The target is a cytochrome b5 heme-binding domain-containing protein from leotiomyceta: MVEHEPEPKRFEPKVPVQLDPPKDDPITVEELSKCDGTDPSRPTLVAIKGIVFDVSKNPAYGPNGQYHVFAGKDPSRALACSSLKPEDCRPDWYDLDDKEKTVLSEWFTFFSKRYNIVGKVKDATNY

The starting binder is a nanobody, numbered sequentially along its chain: EVQLLESGGGEVQPGGSLRLSCAASGFPLLPYYMSWYRQAPGKQREWVSVIDLEDDTYYAESVKGRFTISRDNAKNTLYLQMSSLRAEDTAVYYCTSDPRPSGSRGSEDRYWGQGTLVTVKP

Co-folded model of the target and the binder:
Amino acid sequence: MVEHEPEPKRFEPKVPVQLDPPKDDPITVEELSKCDGTDPSRPTLVAIKGIVFDVSKNPAYGPNGQYHVFAGKDPSRALACSSLKPEDCRPDWYDLDDKEKTVLSEWFTFFSKRYNIVGKVKDATNY
Amino acid sequence: EVQLLESGGGEVQPGGSLRLSCAASGFPLLPYYMSWYRQAPGKQREWVSVIDLEDDTYYAESVKGRFTISRDNAKNTLYLQMSSLRAEDTAVYYCTSDPRPSGSRGSEDRYWGQGTLVTVKP
């Protein structure tokens, strides 16, 4: 009998990641927007649910990466909706359905296991 | 209108090689996981290999060392380089993707291609 080997499911990074303790420094929308992967003197930052992650190690967010549209922004809505549309790269997600909110939570958990949290978007209302 | 289109199947002698391709289009976000499955005649569909967006790769034990999965994110294309082919590798090979980072295995969240036939002659 040939046993059906299941596809691996992975939440944890394959290589252990050393993460700093989360920081809660306020980061303005203006400062966040400068951290979009186009300035090598700045980190590449992505906010999710108002929490700012340093994604600098992943070139997917850099100027030639497929996710560059998210860099320097809070694309919570776009991640929830699995969208690359610029009009969806915005923080508001509370009106979305339960399936979309679950997808957003999965992205948040995924980032939390892989990238340092370096602050919070100042005056964010989308926690 | 997500589409996955496999190609590269055909007939090959034992010990031979084939390279399968899967062209992906219509995804609003690059799928985090892309996978190959296969189904031999009269058997259940089985997992073969998976690659994530970080290029980490996994293989079913039956194909380790013989098959290599890769992806070209600029072309949104998945590949399976198959070598040292055996009669038991005869199957329809399916490209599939899961856009969620948790890697859901539910059929409702996965996209499937129509398949490409690989026949390893006896």

All structures and outcomes here are computed rather than measured, and come from assessing the interface of predicted complexes.

In a word, the predicted result of R100K with R110N is worse. Both binder arginines lie in CDR3 and form salt bridges, Arg100 with target Glu106 and Arg110 with target Glu7. The variant cannot be placed reliably on the target, so disruption of these charge pairs is only a plausible cause. The starting design stays.

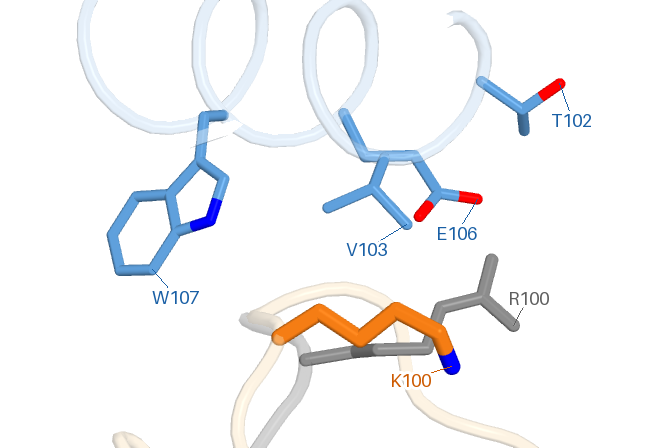
R100K beside target Thr102, Val103, Glu106 and Trp107, with the old side chain gray, the new one orange and target residues blue. The close-ups each come from a single predicted structure, whose polar contacts are dashed; the text follows the consensus of the predictions, so the two can differ.

The model says that D56S with R110K weakens the interface. Beforehand, Asp56 in CDR2 rests against target Lys14, and binder Arg110 pairs with target Glu7; afterward, the binding geometry is uncertain. Lysine keeps the positive charge but lacks arginine's forked hydrogen-bonding group, which may matter here. Neither swap is kept.

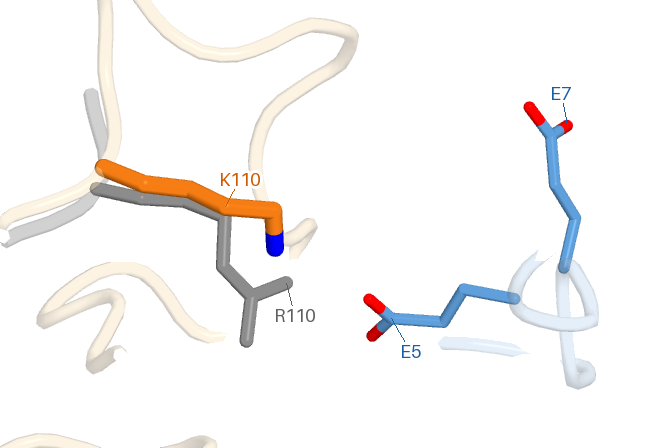
R110K with target Glu5 and Glu7.

The computed outcome of L29I with R105I is a complex of about the same stability. Leu29 in CDR1 touches target Tyr67, Phe70, Ser82 and Leu84, whereas Ile29 keeps only Ser82, adding a backbone hydrogen bond to it. In CDR3, Ile105 settles against target Lys9, which arginine only grazes. Binder Tyr32 and Tyr33 also lose contacts. Gains and losses seem to cancel, and the starting design stands.

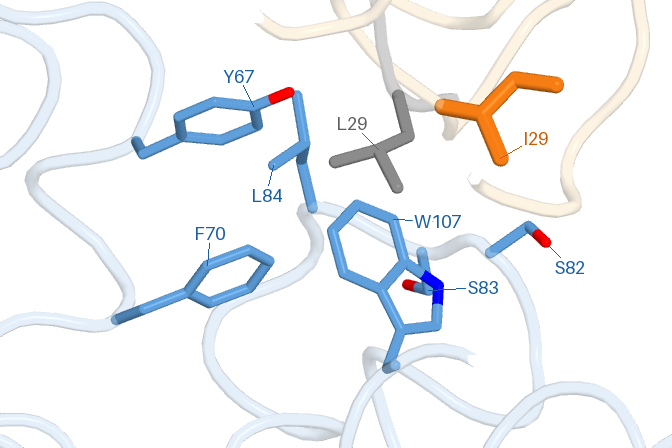
L29I among target Tyr67, Phe70, Ser82 and Leu84.

All told, the variant carrying P31L and P101G is predicted to bind far more strongly. Pro31 in CDR1 has no lasting contact, but Leu31 reaches target Tyr67, Phe70, Ser82, Ser83, Leu84 and Trp107. In CDR3, Gly101 trades proline's packing against target Glu106, Trp107 and Phe110 for a backbone hydrogen bond to Glu106. The binder shifts, and its Asp52 gains a salt bridge with target Arg114. Burying leucine in a largely hydrophobic pocket is an attractive explanation, although neither swap is tested alone. This becomes the best design so far.

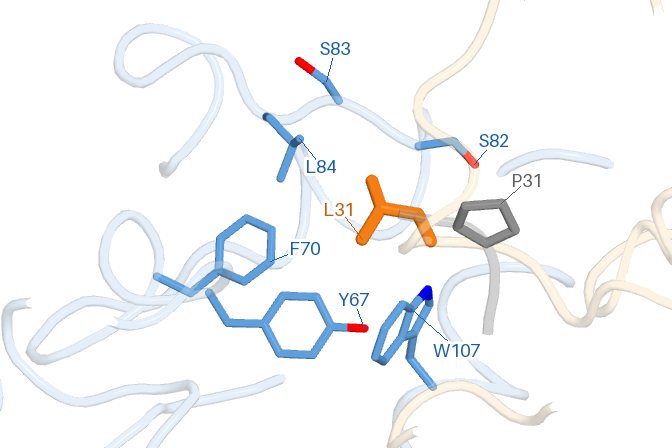
P31L among target Tyr67, Phe70, Ser82, Ser83, Leu84 and Trp107.

With V50Y and R100T, predicted affinity stays about where it was. Tyr50 in CDR2 meets target Glu7 and Pro8, just as valine does. Binder Arg100, which now lies against target Val103 and Trp107, gives way to a threonine that touches target Glu106 and makes a backbone hydrogen bond to Arg10. Binder Ser35 loses its hydrogen bond to target Glu7. The rearrangement brings no clear benefit and is not kept.

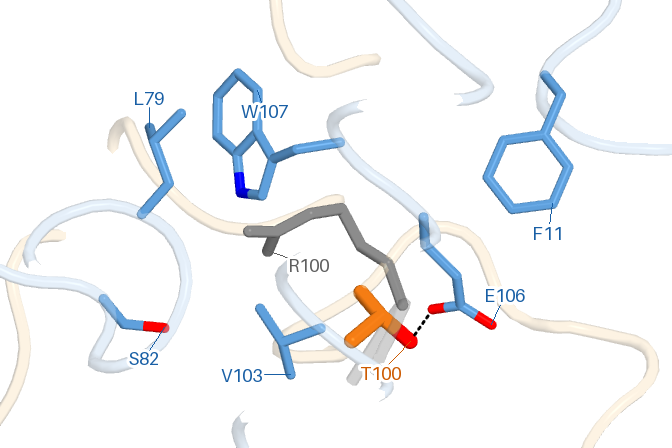
R100T near target Phe11, Val103, Glu106 and Trp107.

Summed up briefly, the prediction for L30E with R110E is far worse. Leu30 in CDR1 nestles against target Gln66, Tyr67 and Leu84, where a charge would probably be costly to bury. Binder Glu110 would also put an acid where arginine pairs with target Glu7. Both explanations are inferences, since no dependable arrangement of the complex emerges. The variant is dropped.

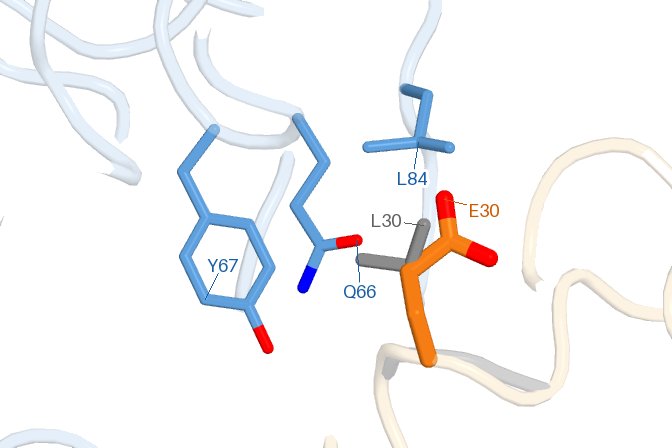
L30E, laid onto the earlier design's pose, with target Gln66, Tyr67 and Leu84.

According to the model, L30K with D56G greatly weakens the interface. The original binder residues contact the target's Tyr67 patch and Lys14, respectively, but the new contacts cannot be established. Variants with either charge at binder position 30 have now fared badly, suggesting a preference for nonpolar side chains, though glycine may also loosen CDR2. Both swaps are discarded.

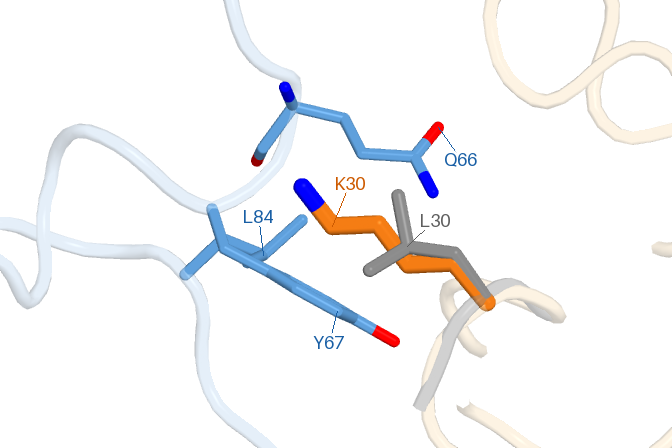
L30K, laid onto the earlier design's pose, with target Gln66, Tyr67 and Leu84.

The predicted outcome of Y33F with D56K is a less stable complex. Without its hydroxyl, the CDR1 ring moves from target Phe11 to Arg10 and Phe110. Binder Lys56 loses the contact that aspartate makes with target Lys14, perhaps because two lysines are poor neighbors. The best design so far is unchanged.

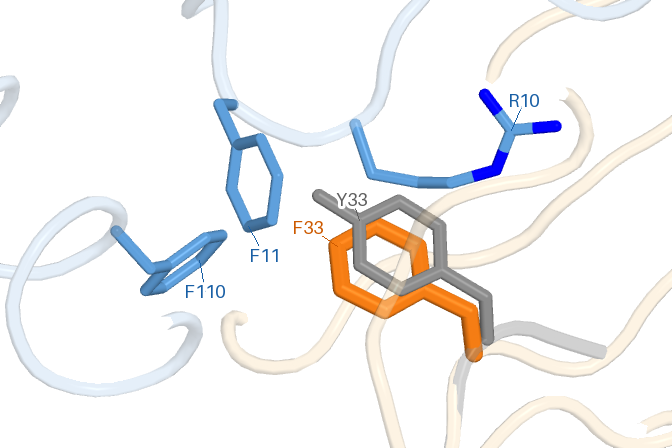
Y33F with target Arg10, Phe11 and Phe110.

Overall, the variant with L53I and D109G is expected to bind more weakly. Ile53 in CDR2 preserves leucine's backbone hydrogen bond to target Tyr67 and its packing against Trp107 and Phe110. Gly109 in CDR3 gives up only a marginal contact with target Lys99. The contacts do not explain the decline, and the variant is set aside.

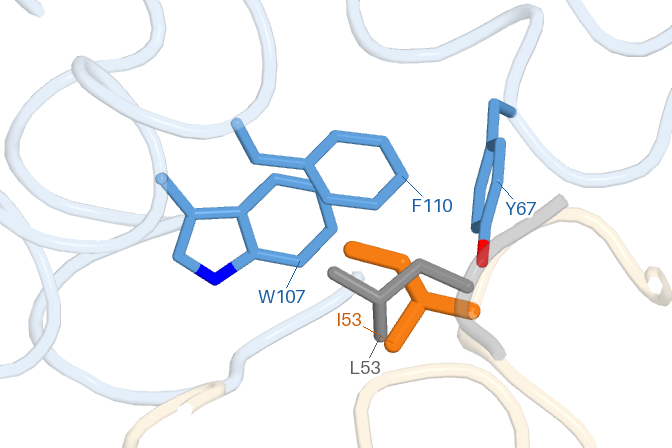
L53I with target Tyr67, Trp107 and Phe110.

With Y33W and Y58L, modelled affinity holds roughly steady. Trp33 in CDR1 lies against target Arg10 and Phe110 instead of Phe11. In CDR2, Leu58 keeps tyrosine's contact with target Pro8 but loses both the contact with Lys14 and the hydrogen bond to the backbone of Glu12. Binder Pro99 newly touches target Val103, so added packing may offset these losses. Neither swap is carried forward.

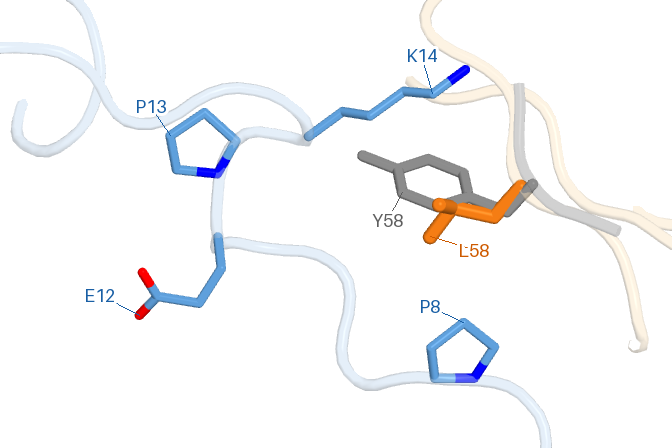
Y58L with target Pro8, Glu12, Pro13 and Lys14.

Put briefly, the prediction for D56K with G103E is far worse. Binder Lys56 still touches target Lys14 this time, while position 103 in CDR3 goes from brushing target Glu106 to brushing Lys9. The clearer losses lie in CDR2, where Asp52 parts from target Arg114, and Glu54 from target Asn58 and Tyr115. Since D56K costs less alongside Y33F, the new glutamate may add to the damage. Neither swap is retained.

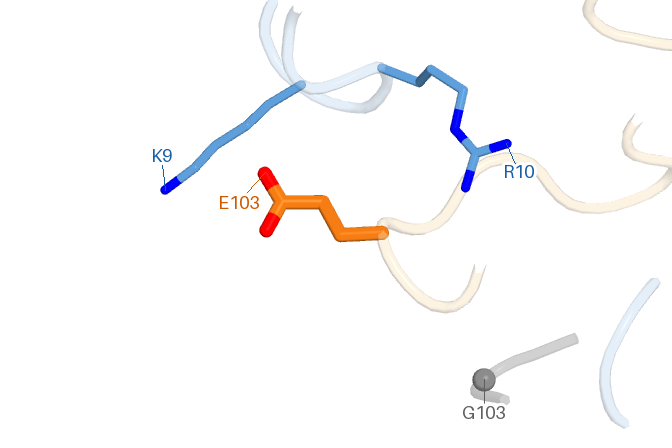
G103E, with the old binder laid onto the new pose, beside target Lys9 and Arg10.

The model indicates that L30T with R110N weakens the interface. Thr30 in CDR1 holds on to target Tyr67 and forms a hydrogen bond with Gln66, but lacks leucine's contact with Leu84. Asn110 in CDR3, shorter than arginine and uncharged, loses the salt bridge with target Glu7. Binder Ser35 and Val50 also let go of Glu7, and binder Glu61 comes close to the like charge of target Glu5. Arg110 may therefore help anchor this whole stretch of the target. The best design so far stands.

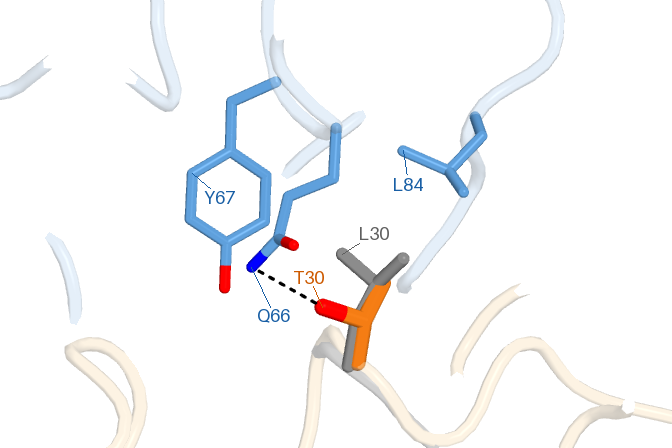
L30T with target Gln66, Tyr67 and Leu84.

The computed outcome of L53P with R100L is a more stable complex. Pro53 in CDR2 keeps the backbone hydrogen bond to target Tyr67 and the packing against Trp107 and Phe110. In CDR3, Arg100 touches target Val103 and Trp107, whereas Leu100 meets Phe11, Glu106, Trp107 and Phe110. Leucine probably suits this aromatic surface better than a charged side chain does, and proline may stiffen its loop, but their contributions cannot be separated. Both swaps enter the best design so far.

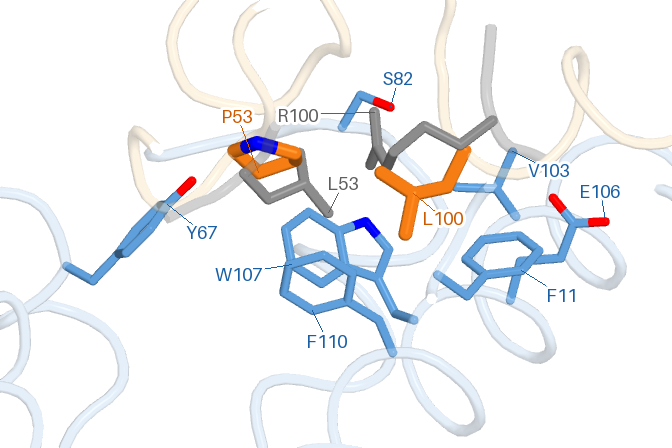
R100L and L53P near target Phe11, Tyr67, Glu106, Trp107 and Phe110.

Taken as a whole, the variant with D52E and G103R is predicted to bind more strongly. Glu52 in CDR2 maintains aspartate's salt bridge with target Arg114 using a longer side chain. Nearby, binder Glu54 gains contacts with target Tyr61 and Tyr67, while binder Pro53 loses its hydrogen bond to Tyr67 and its contact with Phe110. In CDR3, Gly103 only skims target Arg10, but Arg103 forms a salt bridge with target Glu7. This new pair and the adjusted CDR2 may together outweigh the cost of placing a positive charge near Arg10. Both swaps are carried forward.

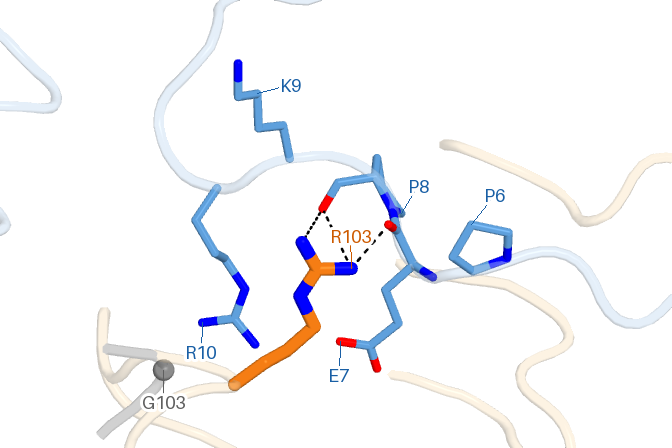
G103R with target Glu7, Pro8, Lys9 and Arg10.

With L30I and D98S, predicted affinity rises. Ile30 in CDR1 reproduces leucine's packing against target Gln66, Tyr67 and Leu84, along with its backbone hydrogen bond to Tyr67. Ser98 in CDR3 gives up aspartate's salt bridge with target Arg10 and makes no lasting contact of its own. Elsewhere, binder Tyr33 moves from target Arg10 to Phe11, binder Val50 moves from target Pro8 to Glu7, and binder Pro53 regains target Phe110. The contacts of the swapped residues do not explain the gain, which may come from this repacking. Both swaps are kept.

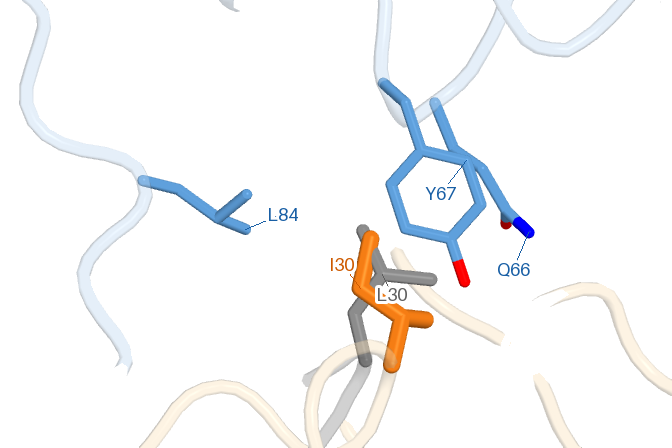
L30I with target Gln66, Tyr67 and Leu84.

The best design overall carries L30I, P31L, D52E, L53P, D98S, R100L, P101G and G103R. Its interface is modelled with confidence, and it is predicted to bind far more strongly than the starting nanobody.

Its sequence is: EVQLLESGGGEVQPGGSLRLSCAASGFPLILYYMSWYRQAPGKQREWVSVIEPEDDTYYAESVKGRFTISRDNAKNTLYLQMSSLRAEDTAVYYCTSSPLGSRSRGSEDRYWGQGTLVTVKP

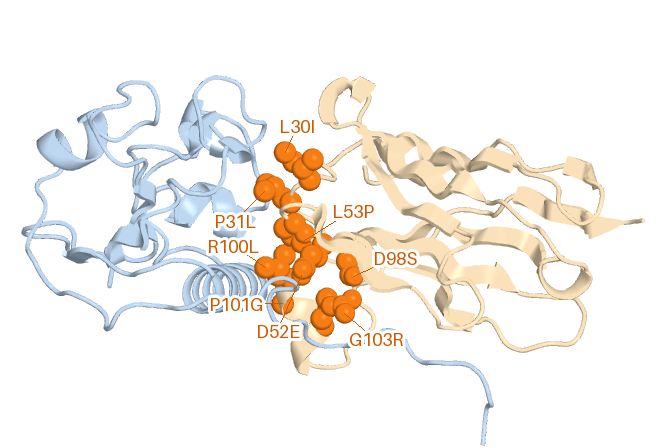
The whole final complex, with the target pale blue, the binder pale orange and the side chains that differ from the start as orange spheres.

The predictions favor a binder that covers the target's aromatic surface with nonpolar side chains. In CDR1, this means isoleucine or leucine at position 30 against target Tyr67 and Leu84, and leucine at 31 in the pocket lined by Tyr67, Phe70, Leu84 and Trp107. Binder Pro53 and Leu100 extend the cover over target Trp107 and Phe110. Because the swaps come in pairs, each single preference remains an inference.

Around this core, the predictions favor complementary charges and hydrogen bonds. Target Glu7 is met by binder arginines at 103 and 110 and by the hydroxyls of binder Ser35 and Tyr37, while framework Trp47 lies along target Glu5 to Pro8. In CDR2, acidic side chains suit position 52 opposite target Arg114, position 54 among target Asn58, Tyr61 and Tyr115, and position 56 beside target Lys14. The swaps to avoid are those that put a charged or polar residue at binder position 30, replace Arg110 or Asp56, or place an acid at 103, since every variant containing one is predicted to bind more weakly.